# Mutating a nanobody against ketopantoate hydroxymethyltransferase

Target, ketopantoate hydroxymethyltransferase from Bacillota (possibly a single domain): MIPITFLEDVADYVDGRITKVVLNGYYEITDFDVKQVREGIINMEYKVHNGAVPLITLIELRDSSNNVISSNNVYVPITTDTIITQTIRVKEG

Starting nanobody: QVQLQESGGGLVQPGGSLRLSCAASGLPGRLLLQGWFRQAPGKEREFVAMIDIATGITDYADSVKGRFTISRDNGKNTVYLQMDSLKPEDTAVYYCAALVLEQVSPGQFEVYYSWGQGTQVTVSS

Co-folded model of the target and the binder:
């Protein structure tokens, strides 16, 4: 069983590693509207401006050295400024 | 889900060496960290060593720096702990640990430690 302080440390570690979003492998976003840790949940919100990417098929969260922390395939057409929300919840395994 | 299999524990004299192995299988997502914790009788589980899978950066508890070396089999989910200059205070059950990040639904991820069963290391004069 992981102590409660370990779970908070894990959330802080993962949050600290994530510095950017990369869309479709090339389009970078470093300015988050929300990036915060509360009660073992990392909440992230960021804006994709109309005209940046017409269709998002891959979203990666990466560190500053471009190591991939998380990756997920999506299908999100961007026809207006769009806010994207992602969460990571720390749990006991 | 994740299975962590340790091996390499045993009895050794002070000043001796042991090499622990931990193989991870059944990964439902990305492996972020893999490493070792230990627990001596009557004490809390404590950090020993960790390797970041993506960067190869390692970290060690102060009590083992310079004596223990964590390394990783390239292309496999197996880590090793080389333990040199062993002391009686290194006696403990050594647990492999892995920090796993898993997608559970679109845009939602979970991150958690998975633990092995432990392998006993005894350093006795």
């Amino acid at each position: 069983m992981i102590p409660i302080t370990f779970l908070e440390d894990v959330a802080d570690y993962v949050d600290g590693r994530i510095t950017k979003v990369v869309l479709n492998g090339y389009y970078e976003i470093t300015d988050f509207d929300v990036k915060q840790v509360r009660e073992g949940i990392i909440n992230m919100e960021y804006k994709v401006h109309n005209g940046a990417v017409p269709l998002i098929t891959l979203i990666e969260l990466r560190d500053s050295s471009n190591n991939v922390i998380s990756s997920n395939n999506v299908y999100v057409p961007i026809t207006t400024d769009t806010i994207i929300t992602q969460t990571i919840r720390v749990k006991e395994g | 889900q994740v299975q962590l299999q340790e091996s390499g524990g045993g009895l050794v004299q002070p000043g001796g060496s042991l090499r622990l192995s931990c193989a991870a299988s059944g990964l439902p997502g990305r492996l972020l960290l893999q490493g070792w914790f230990r627990q001596a009788p009557g004490k809390e589980r404590e950090f020993v060593a960790m390797i970041d899978i993506a960067t190869g950066i390692t970290d060690y508890a102060d009590s083992v720096k310079g004596r223990f070396t964590i390394s990783r089999d390239n292309g496999k989910n197996t880590v090793y702990l080389q333990m040199d200059s062993l002391k009686p205070e290194d006696t403990a059950v050594y647990y492999c640990a892995a920090l796993v990040l898993e997608q559970v639904s679109p845009g939602q991820f979970e991150v958690y430690y998975s633990w092995g069963q432990g392998t006993q290391v005894t350093v006795s004069s």

The site combined a helix, carrying target Val10, Tyr13, Val14 and Arg17, with strands around target Ser70 and Thr87 to Lys91. The nanobody's CDR3 loop paired backbone to backbone with the latter strand, while CDR1 and CDR2 reached the helix and target Asn67 and Val68.

All structures and binding changes here were computed, not measured. Numbering runs sequentially along each chain rather than by an antibody scheme. Each mutant was built on and compared with the template, the best nanobody so far.

## Leucine 99 to asparagine, leucine 101 to phenylalanine

Leucine 99 to asparagine with leucine 101 to phenylalanine was predicted to impair binding. Leu99 had rested on target Val10 and Tyr13, where polar Asn99 found no lasting contact. Phe101 kept leucine's partners, target Ser70 and Ile88, so lost helix packing seemed the likelier cause.

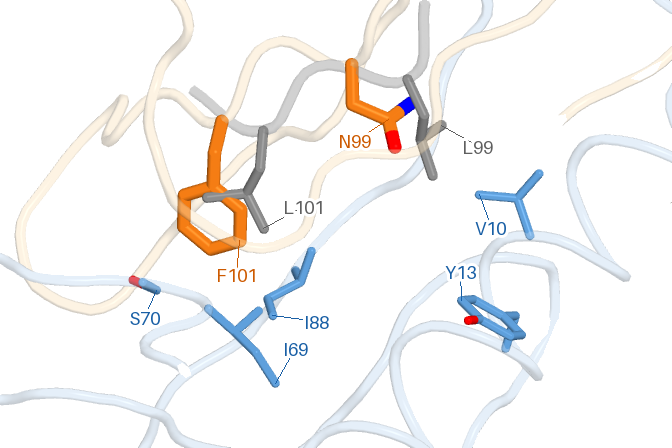
Asn99 and Phe101 near target Val10, Tyr13, Ser70 and Ile88, with old side chains gray, new ones orange and target residues blue. Each close-up shows one of several predicted models, with close polar atoms joined by dashes; the description keeps to bonds found in a majority of the models.

## Phenylalanine 109 to tryptophan, tyrosine 112 to asparagine

Changing phenylalanine 109 to tryptophan and tyrosine 112 to asparagine impaired predicted binding. Trp109 preserved the packing on target Ser70 to Asn72 and Ile88, but Asn112 lost target Gly93. Binder Glu110 also gave up its salt bridge to target Arg89, which may have contributed.

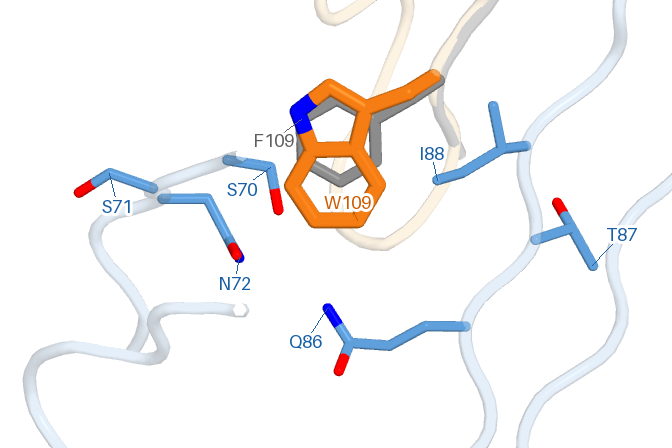
Phenylalanine 109 to tryptophan beside target Ser70, Asn72 and Ile88.

## Phenylalanine 109 to tyrosine, tyrosine 112 to serine, tyrosine 113 to phenylalanine

Together, phenylalanine 109 to tyrosine, tyrosine 112 to serine and tyrosine 113 to phenylalanine were predicted to impair binding. Tyr109 hydrogen-bonded to target Asn72 and Gln86 but left Ser70 and Ser71. Ser112 lost target Gly93, and Phe113 traded target Ile2 and Val10 for Ile4 and new backbone bonds. The added bonds apparently did not repay the lost packing.

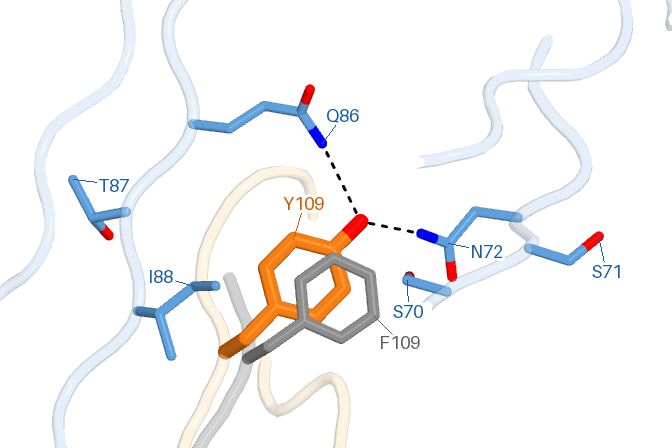
Phenylalanine 109 to tyrosine beside target Asn72, Gln86 and Ile88.

## Leucine 99 to serine, glutamine 108 to leucine

Leucine 99 to serine plus glutamine 108 to leucine was predicted to impair binding severely, and no reliable complex emerged. Gln108 had only grazed target Thr87, so suspicion fell on replacing Leu99 with a small polar residue against the helix.

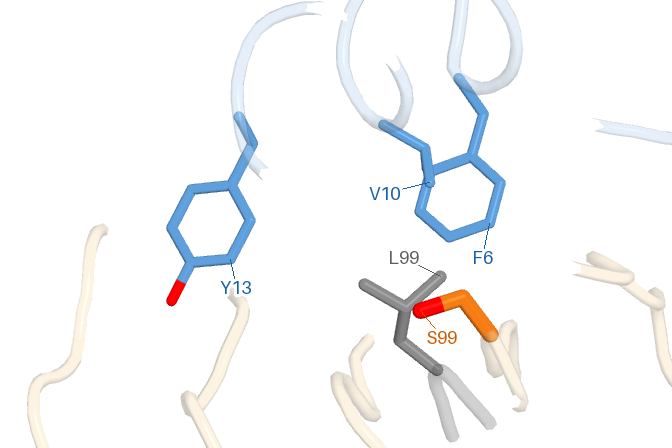
Leucine 99 to serine near target Phe6, Val10 and Tyr13.

## Phenylalanine 109 to tyrosine, tyrosine 113 to phenylalanine

Phenylalanine 109 to tyrosine with tyrosine 113 to phenylalanine greatly impaired predicted binding. The nanobody could not be placed with confidence, although it could when Ser112 accompanied the same mutations. The contacts did not explain this.

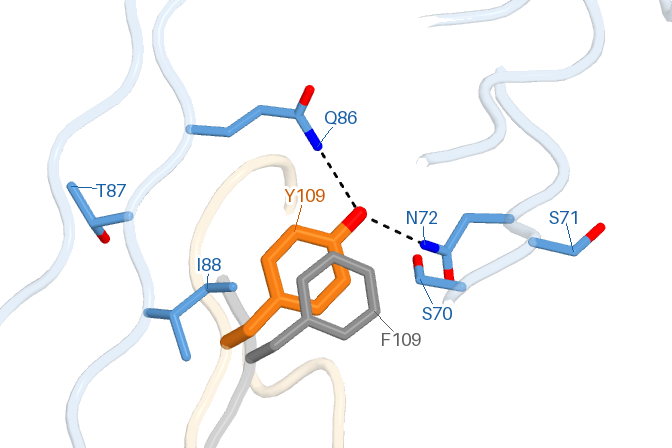
Phenylalanine 109 to tyrosine near target Ser70, Asn72 and Gln86.

## Leucine 99 to glutamate, tyrosine 112 to arginine

The mutant with leucine 99 to glutamate and tyrosine 112 to arginine was predicted to impair binding sharply, and its position was uncertain. In the template's arrangement, Glu99 would press a charge against target Val10, and Arg112 would meet the like charge of target Lys91. Either could have been costly.

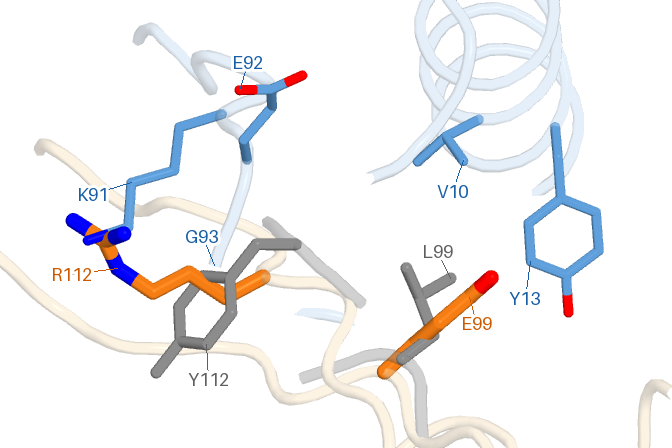
Glu99 and Arg112, overlaid on the template's pose, near target Val10, Tyr13 and Lys91.

## Aspartate 52 to isoleucine, tyrosine 112 to methionine

Aspartate 52 to isoleucine and tyrosine 112 to methionine heavily impaired predicted binding, leaving no dependable structure. Asp52 had formed a hydrogen bond with target Tyr13 and a salt bridge with Arg17. Isoleucine can make neither, a plausible cause, though Met112 was not tested alone.

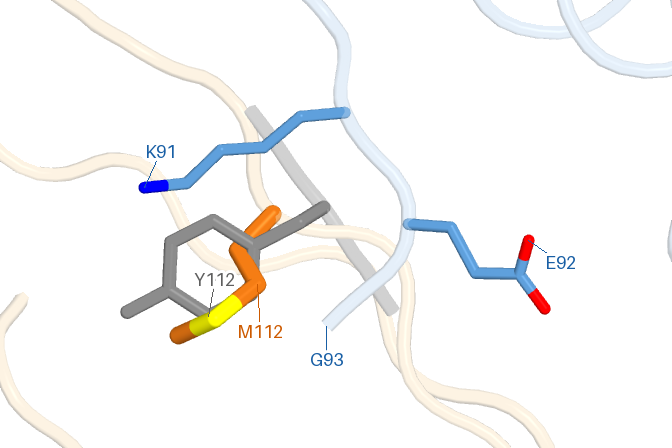
Tyrosine 112 to methionine near target Lys91, Glu92 and Gly93.

## Arginine 30 to isoleucine, tyrosine 113 to phenylalanine

Arginine 30 to isoleucine with tyrosine 113 to phenylalanine was predicted to improve binding, and this mutant became the template. Position 30 shifted from target Val68 to Ser70. Without its hydroxyl, the ring at 113 exchanged target Ile2 for Phe6 and kept Val10. Less polar side chains may have suited these largely nonpolar patches, but Phe113 had also appeared in impaired mutants and could not be credited alone.

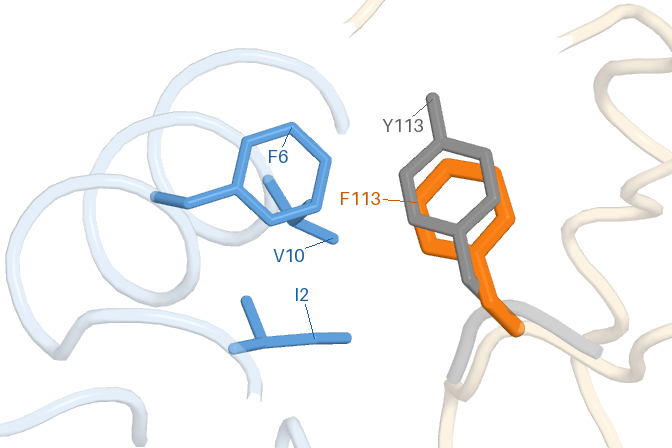
Tyrosine 113 to phenylalanine among target Ile2, Phe6 and Val10.

## Glycine 107 to phenylalanine, phenylalanine 109 to tyrosine

Glycine 107 to phenylalanine and phenylalanine 109 to tyrosine left predicted binding about unchanged, so the template stayed. Glycine had offered only a backbone bond, and Phe107 added packing on target Ile59, Ile84 and Gln86. Tyr109 reached target Leu61 and Gln86 but left Ser70 to Asn72, perhaps cancelling that gain.

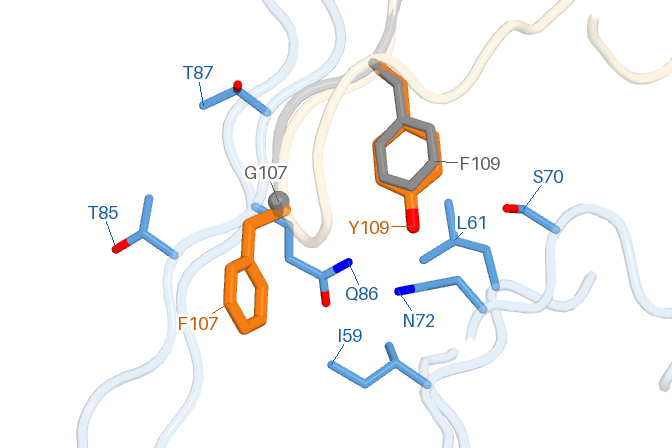
Phe107 and Tyr109 near target Ile59, Leu61 and Gln86.

## Leucine 99 to isoleucine, glutamine 103 to threonine, tyrosine 112 to methionine

Leucine 99 to isoleucine, glutamine 103 to threonine and tyrosine 112 to methionine were predicted to impair binding greatly. Ile99 held target Val10 but lost Tyr13, and the shorter Thr103 only brushed target Asn72. Met112 added target Glu92, and new hydrogen bonds formed nearby, so the contacts poorly explained so large a drop.

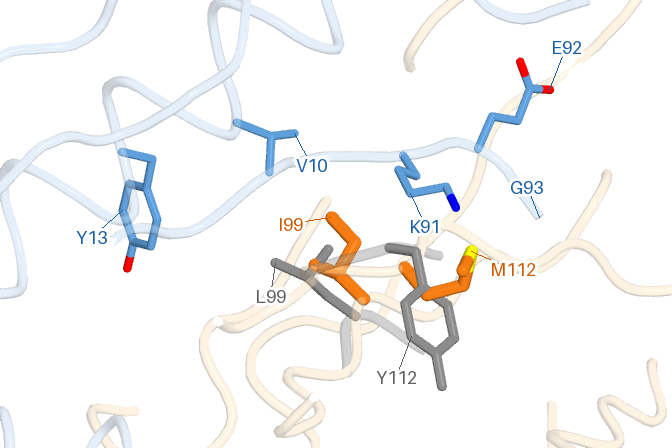
Ile99 and Met112 near target Val10, Tyr13, Lys91 and Glu92.

## Tyrosine 112 to threonine, phenylalanine 113 to glutamate

With tyrosine 112 to threonine and phenylalanine 113 to glutamate, predicted binding was severely impaired and no clear placement emerged. Both rings were gone, and a carboxylate was probably a poor partner for target Phe6 and Val10.

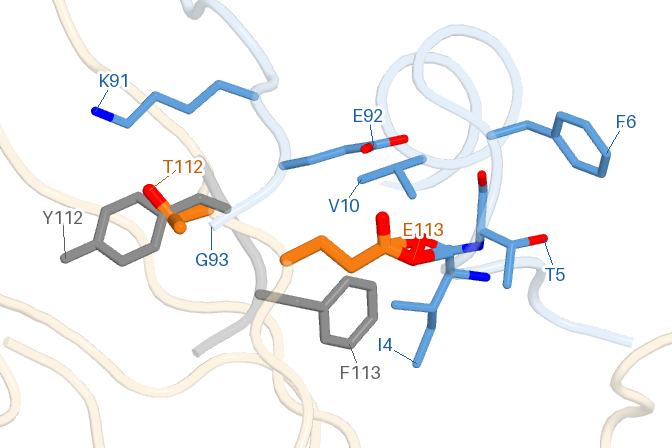
Thr112 and Glu113 near target Phe6, Val10 and Lys91.

## Leucine 33 to proline, phenylalanine 109 to proline

Leucine 33 to proline plus phenylalanine 109 to proline was predicted to impair binding drastically, giving no trustworthy complex. Leu33 had lain against target Tyr13, and the backbone at 109 had paired with target Thr87 and Arg89. Proline lacks an amide hydrogen and likely disrupted that pairing.

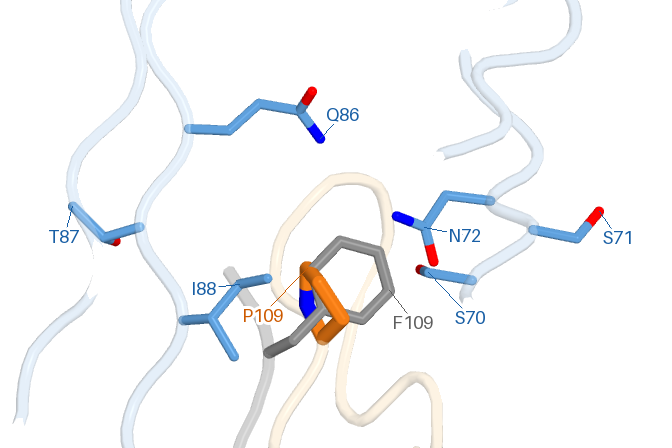
Phenylalanine 109 to proline beside target Thr87 and Ile88.

## Leucine 32 to phenylalanine, glutamate 110 to asparagine

Leucine 32 to phenylalanine with glutamate 110 to asparagine strongly impaired predicted binding, and the docking was unresolved. Neutral asparagine could not replace Glu110's salt bridges to target Arg89 and Lys91. Leu32 had scarcely met the target, though a larger ring might have crowded the helix.

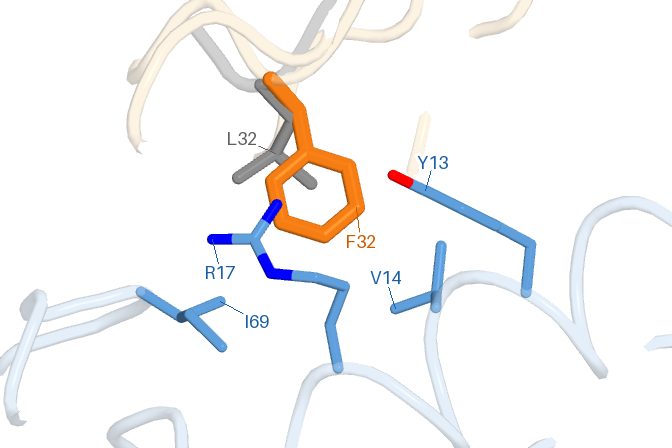
Leucine 32 to phenylalanine near target Tyr13, Val14 and Ile69.

## Glycine 107 to phenylalanine, phenylalanine 109 to leucine

Glycine 107 to phenylalanine with phenylalanine 109 to leucine was predicted to improve binding, and both entered the template. Phe107 again covered target Ile59, Ile84 and Gln86. Leu109 left target Ser70 to Asn72 but kept Ile88 and the backbone pairing, while binder Gln103 and Pro106 gained hydrogen bonds to target Ser70 and Asn72, respectively. The earlier Phe107 mutant differed only in having Tyr109, so leucine was favored here, perhaps because it left the loop more room.

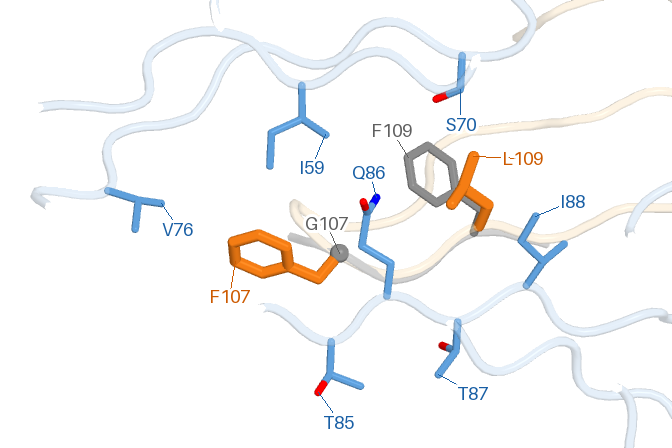
Phe107 and Leu109 near target Ile59, Gln86 and Ile88.

## Leucine 109 to tyrosine, tyrosine 112 to aspartate

Leucine 109 to tyrosine and tyrosine 112 to aspartate impaired predicted binding. Asp112 gained a salt bridge to target Lys91, and Tyr109 reached target Leu61, but binder Leu101 lost target Ile69 and Ile88. The larger ring may have displaced its neighbor.

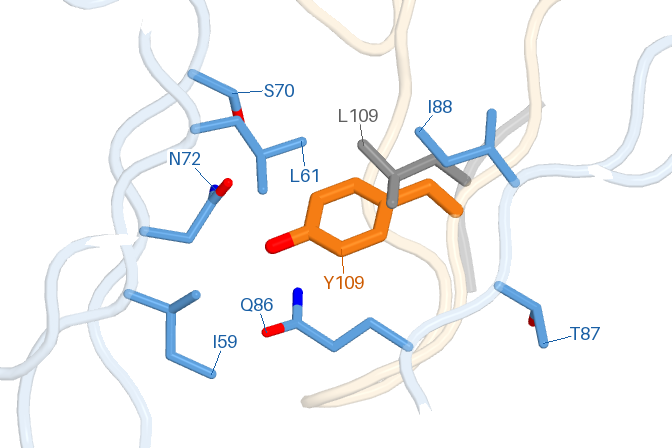
Leucine 109 to tyrosine near target Leu61 and Ile88.

## Alanine 54 to histidine, leucine 101 to isoleucine, valine 111 to alanine

Alanine 54 to histidine, leucine 101 to isoleucine and valine 111 to alanine were predicted to improve binding, and all were carried forward. His54 stayed on target Asn67, and Ile101 swapped target Ile88 for Ser70. Ala111 shed target Val10, Val14 and Ile88 but kept Val90 and its backbone bonds. Framework Phe37 and Phe47 now met target Ile2 and Phe6, suggesting that the nanobody had settled differently, though no single mutation could be credited.

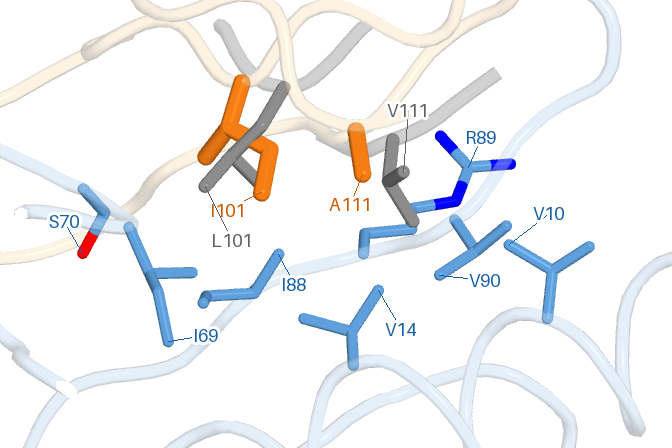
Ile101 and Ala111 near target Ile69, Ser70 and Val90.

## Isoleucine 101 to valine, proline 106 to alanine, leucine 109 to isoleucine

Isoleucine 101 to valine, proline 106 to alanine and leucine 109 to isoleucine made little difference to predicted binding and were not kept. Val101 lost target Ile69, Ile109 added target Ser70, and Ala106 retained the backbone bond to target Asn72. These conservative exchanges seemed to balance.

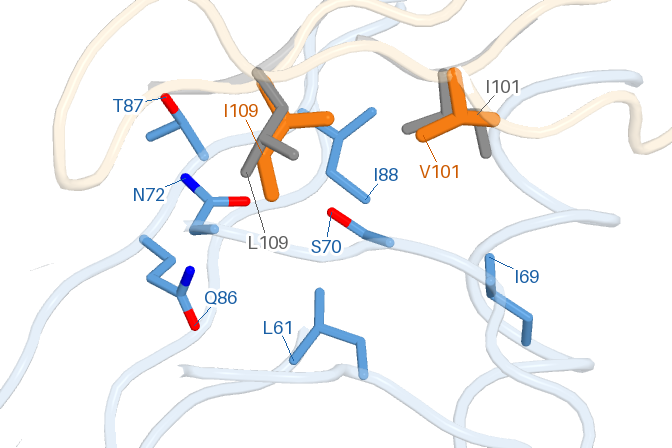
Val101 and Ile109 near target Ile69, Ser70 and Ile88.

## Leucine 32 to valine, phenylalanine 107 to tyrosine, tyrosine 112 to leucine

After leucine 32 to valine, phenylalanine 107 to tyrosine and tyrosine 112 to leucine, predicted binding held roughly steady, and the template remained. Val32 stayed peripheral. Tyr107 lost target Ile59 but kept Val74, Val76 and Ile84, while Leu112 sat more firmly on target Lys91 and Gly93, possibly compensating.

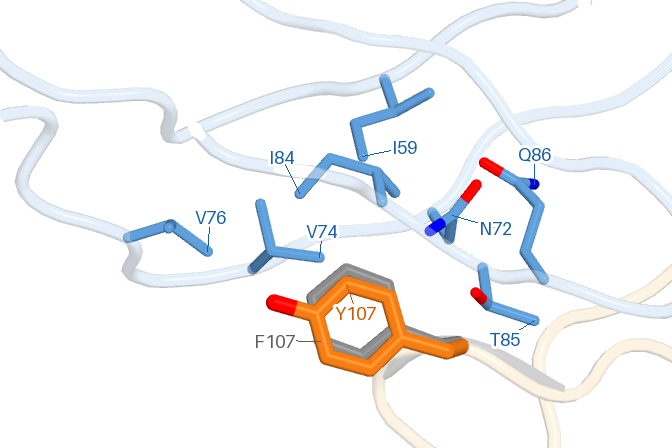
Phenylalanine 107 to tyrosine among target Ile59, Val74, Val76 and Ile84.

## Threonine 55 to lysine, leucine 109 to glycine

Threonine 55 to lysine with leucine 109 to glycine was predicted to impair binding. Thr55 had lain against target Arg17, where Lys55 now brought a like charge. Gly109 kept the backbone pairing but lost packing on target Asn72 and Ile88. Both changes plausibly hurt.

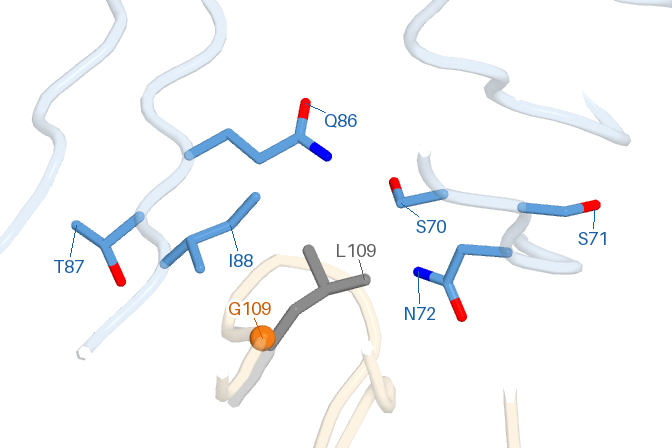
Leucine 109 to glycine near target Asn72 and Ile88.

## The final nanobody

The best design carried Ile30, His54, Ile101, Phe107, Leu109, Ala111 and Phe113. It was predicted to bind far better than the start, with a confidently modelled interface.

Final sequence: QVQLQESGGGLVQPGGSLRLSCAASGLPGILLLQGWFRQAPGKEREFVAMIDIHTGITDYADSVKGRFTISRDNGKNTVYLQMDSLKPEDTAVYYCAALVIEQVSPFQLEAYFSWGQGTQVTVSS

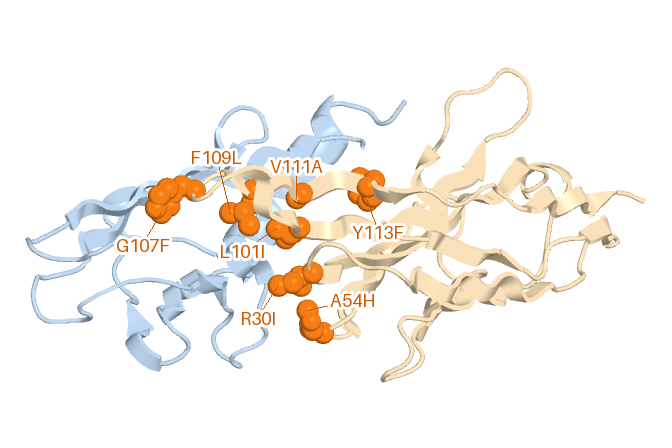
The final complex, with the target pale blue, the nanobody pale orange and mutated side chains as orange spheres.

## What the target wanted

The predictions favored a CDR3 whose backbone at 107, 109 and 111 paired with target Thr87, Arg89 and Lys91. Its preferred side chains were an aromatic ring at 107 over target Val74, Val76 and Ile84, and leucine or isoleucine at 109 on target Ile88. Alanine sufficed at 111.

Nonpolar binder residues covered the rest: Leu99 on target Val10, Leu33 on target Tyr13, Phe113 around target Phe6, and Ile30 and Ile101 by target Ile69 and Ser70. Acidic Asp52 and Glu110 answered target Arg17 and Lys91.

The predictions disfavored mutants that removed those acids, put polar residues at 99 or a charge at 113, set positive charges beside target Arg17 or Lys91, or placed proline, glycine or tyrosine at 109. Because mutations always came in groups, most of these preferences remained inferences.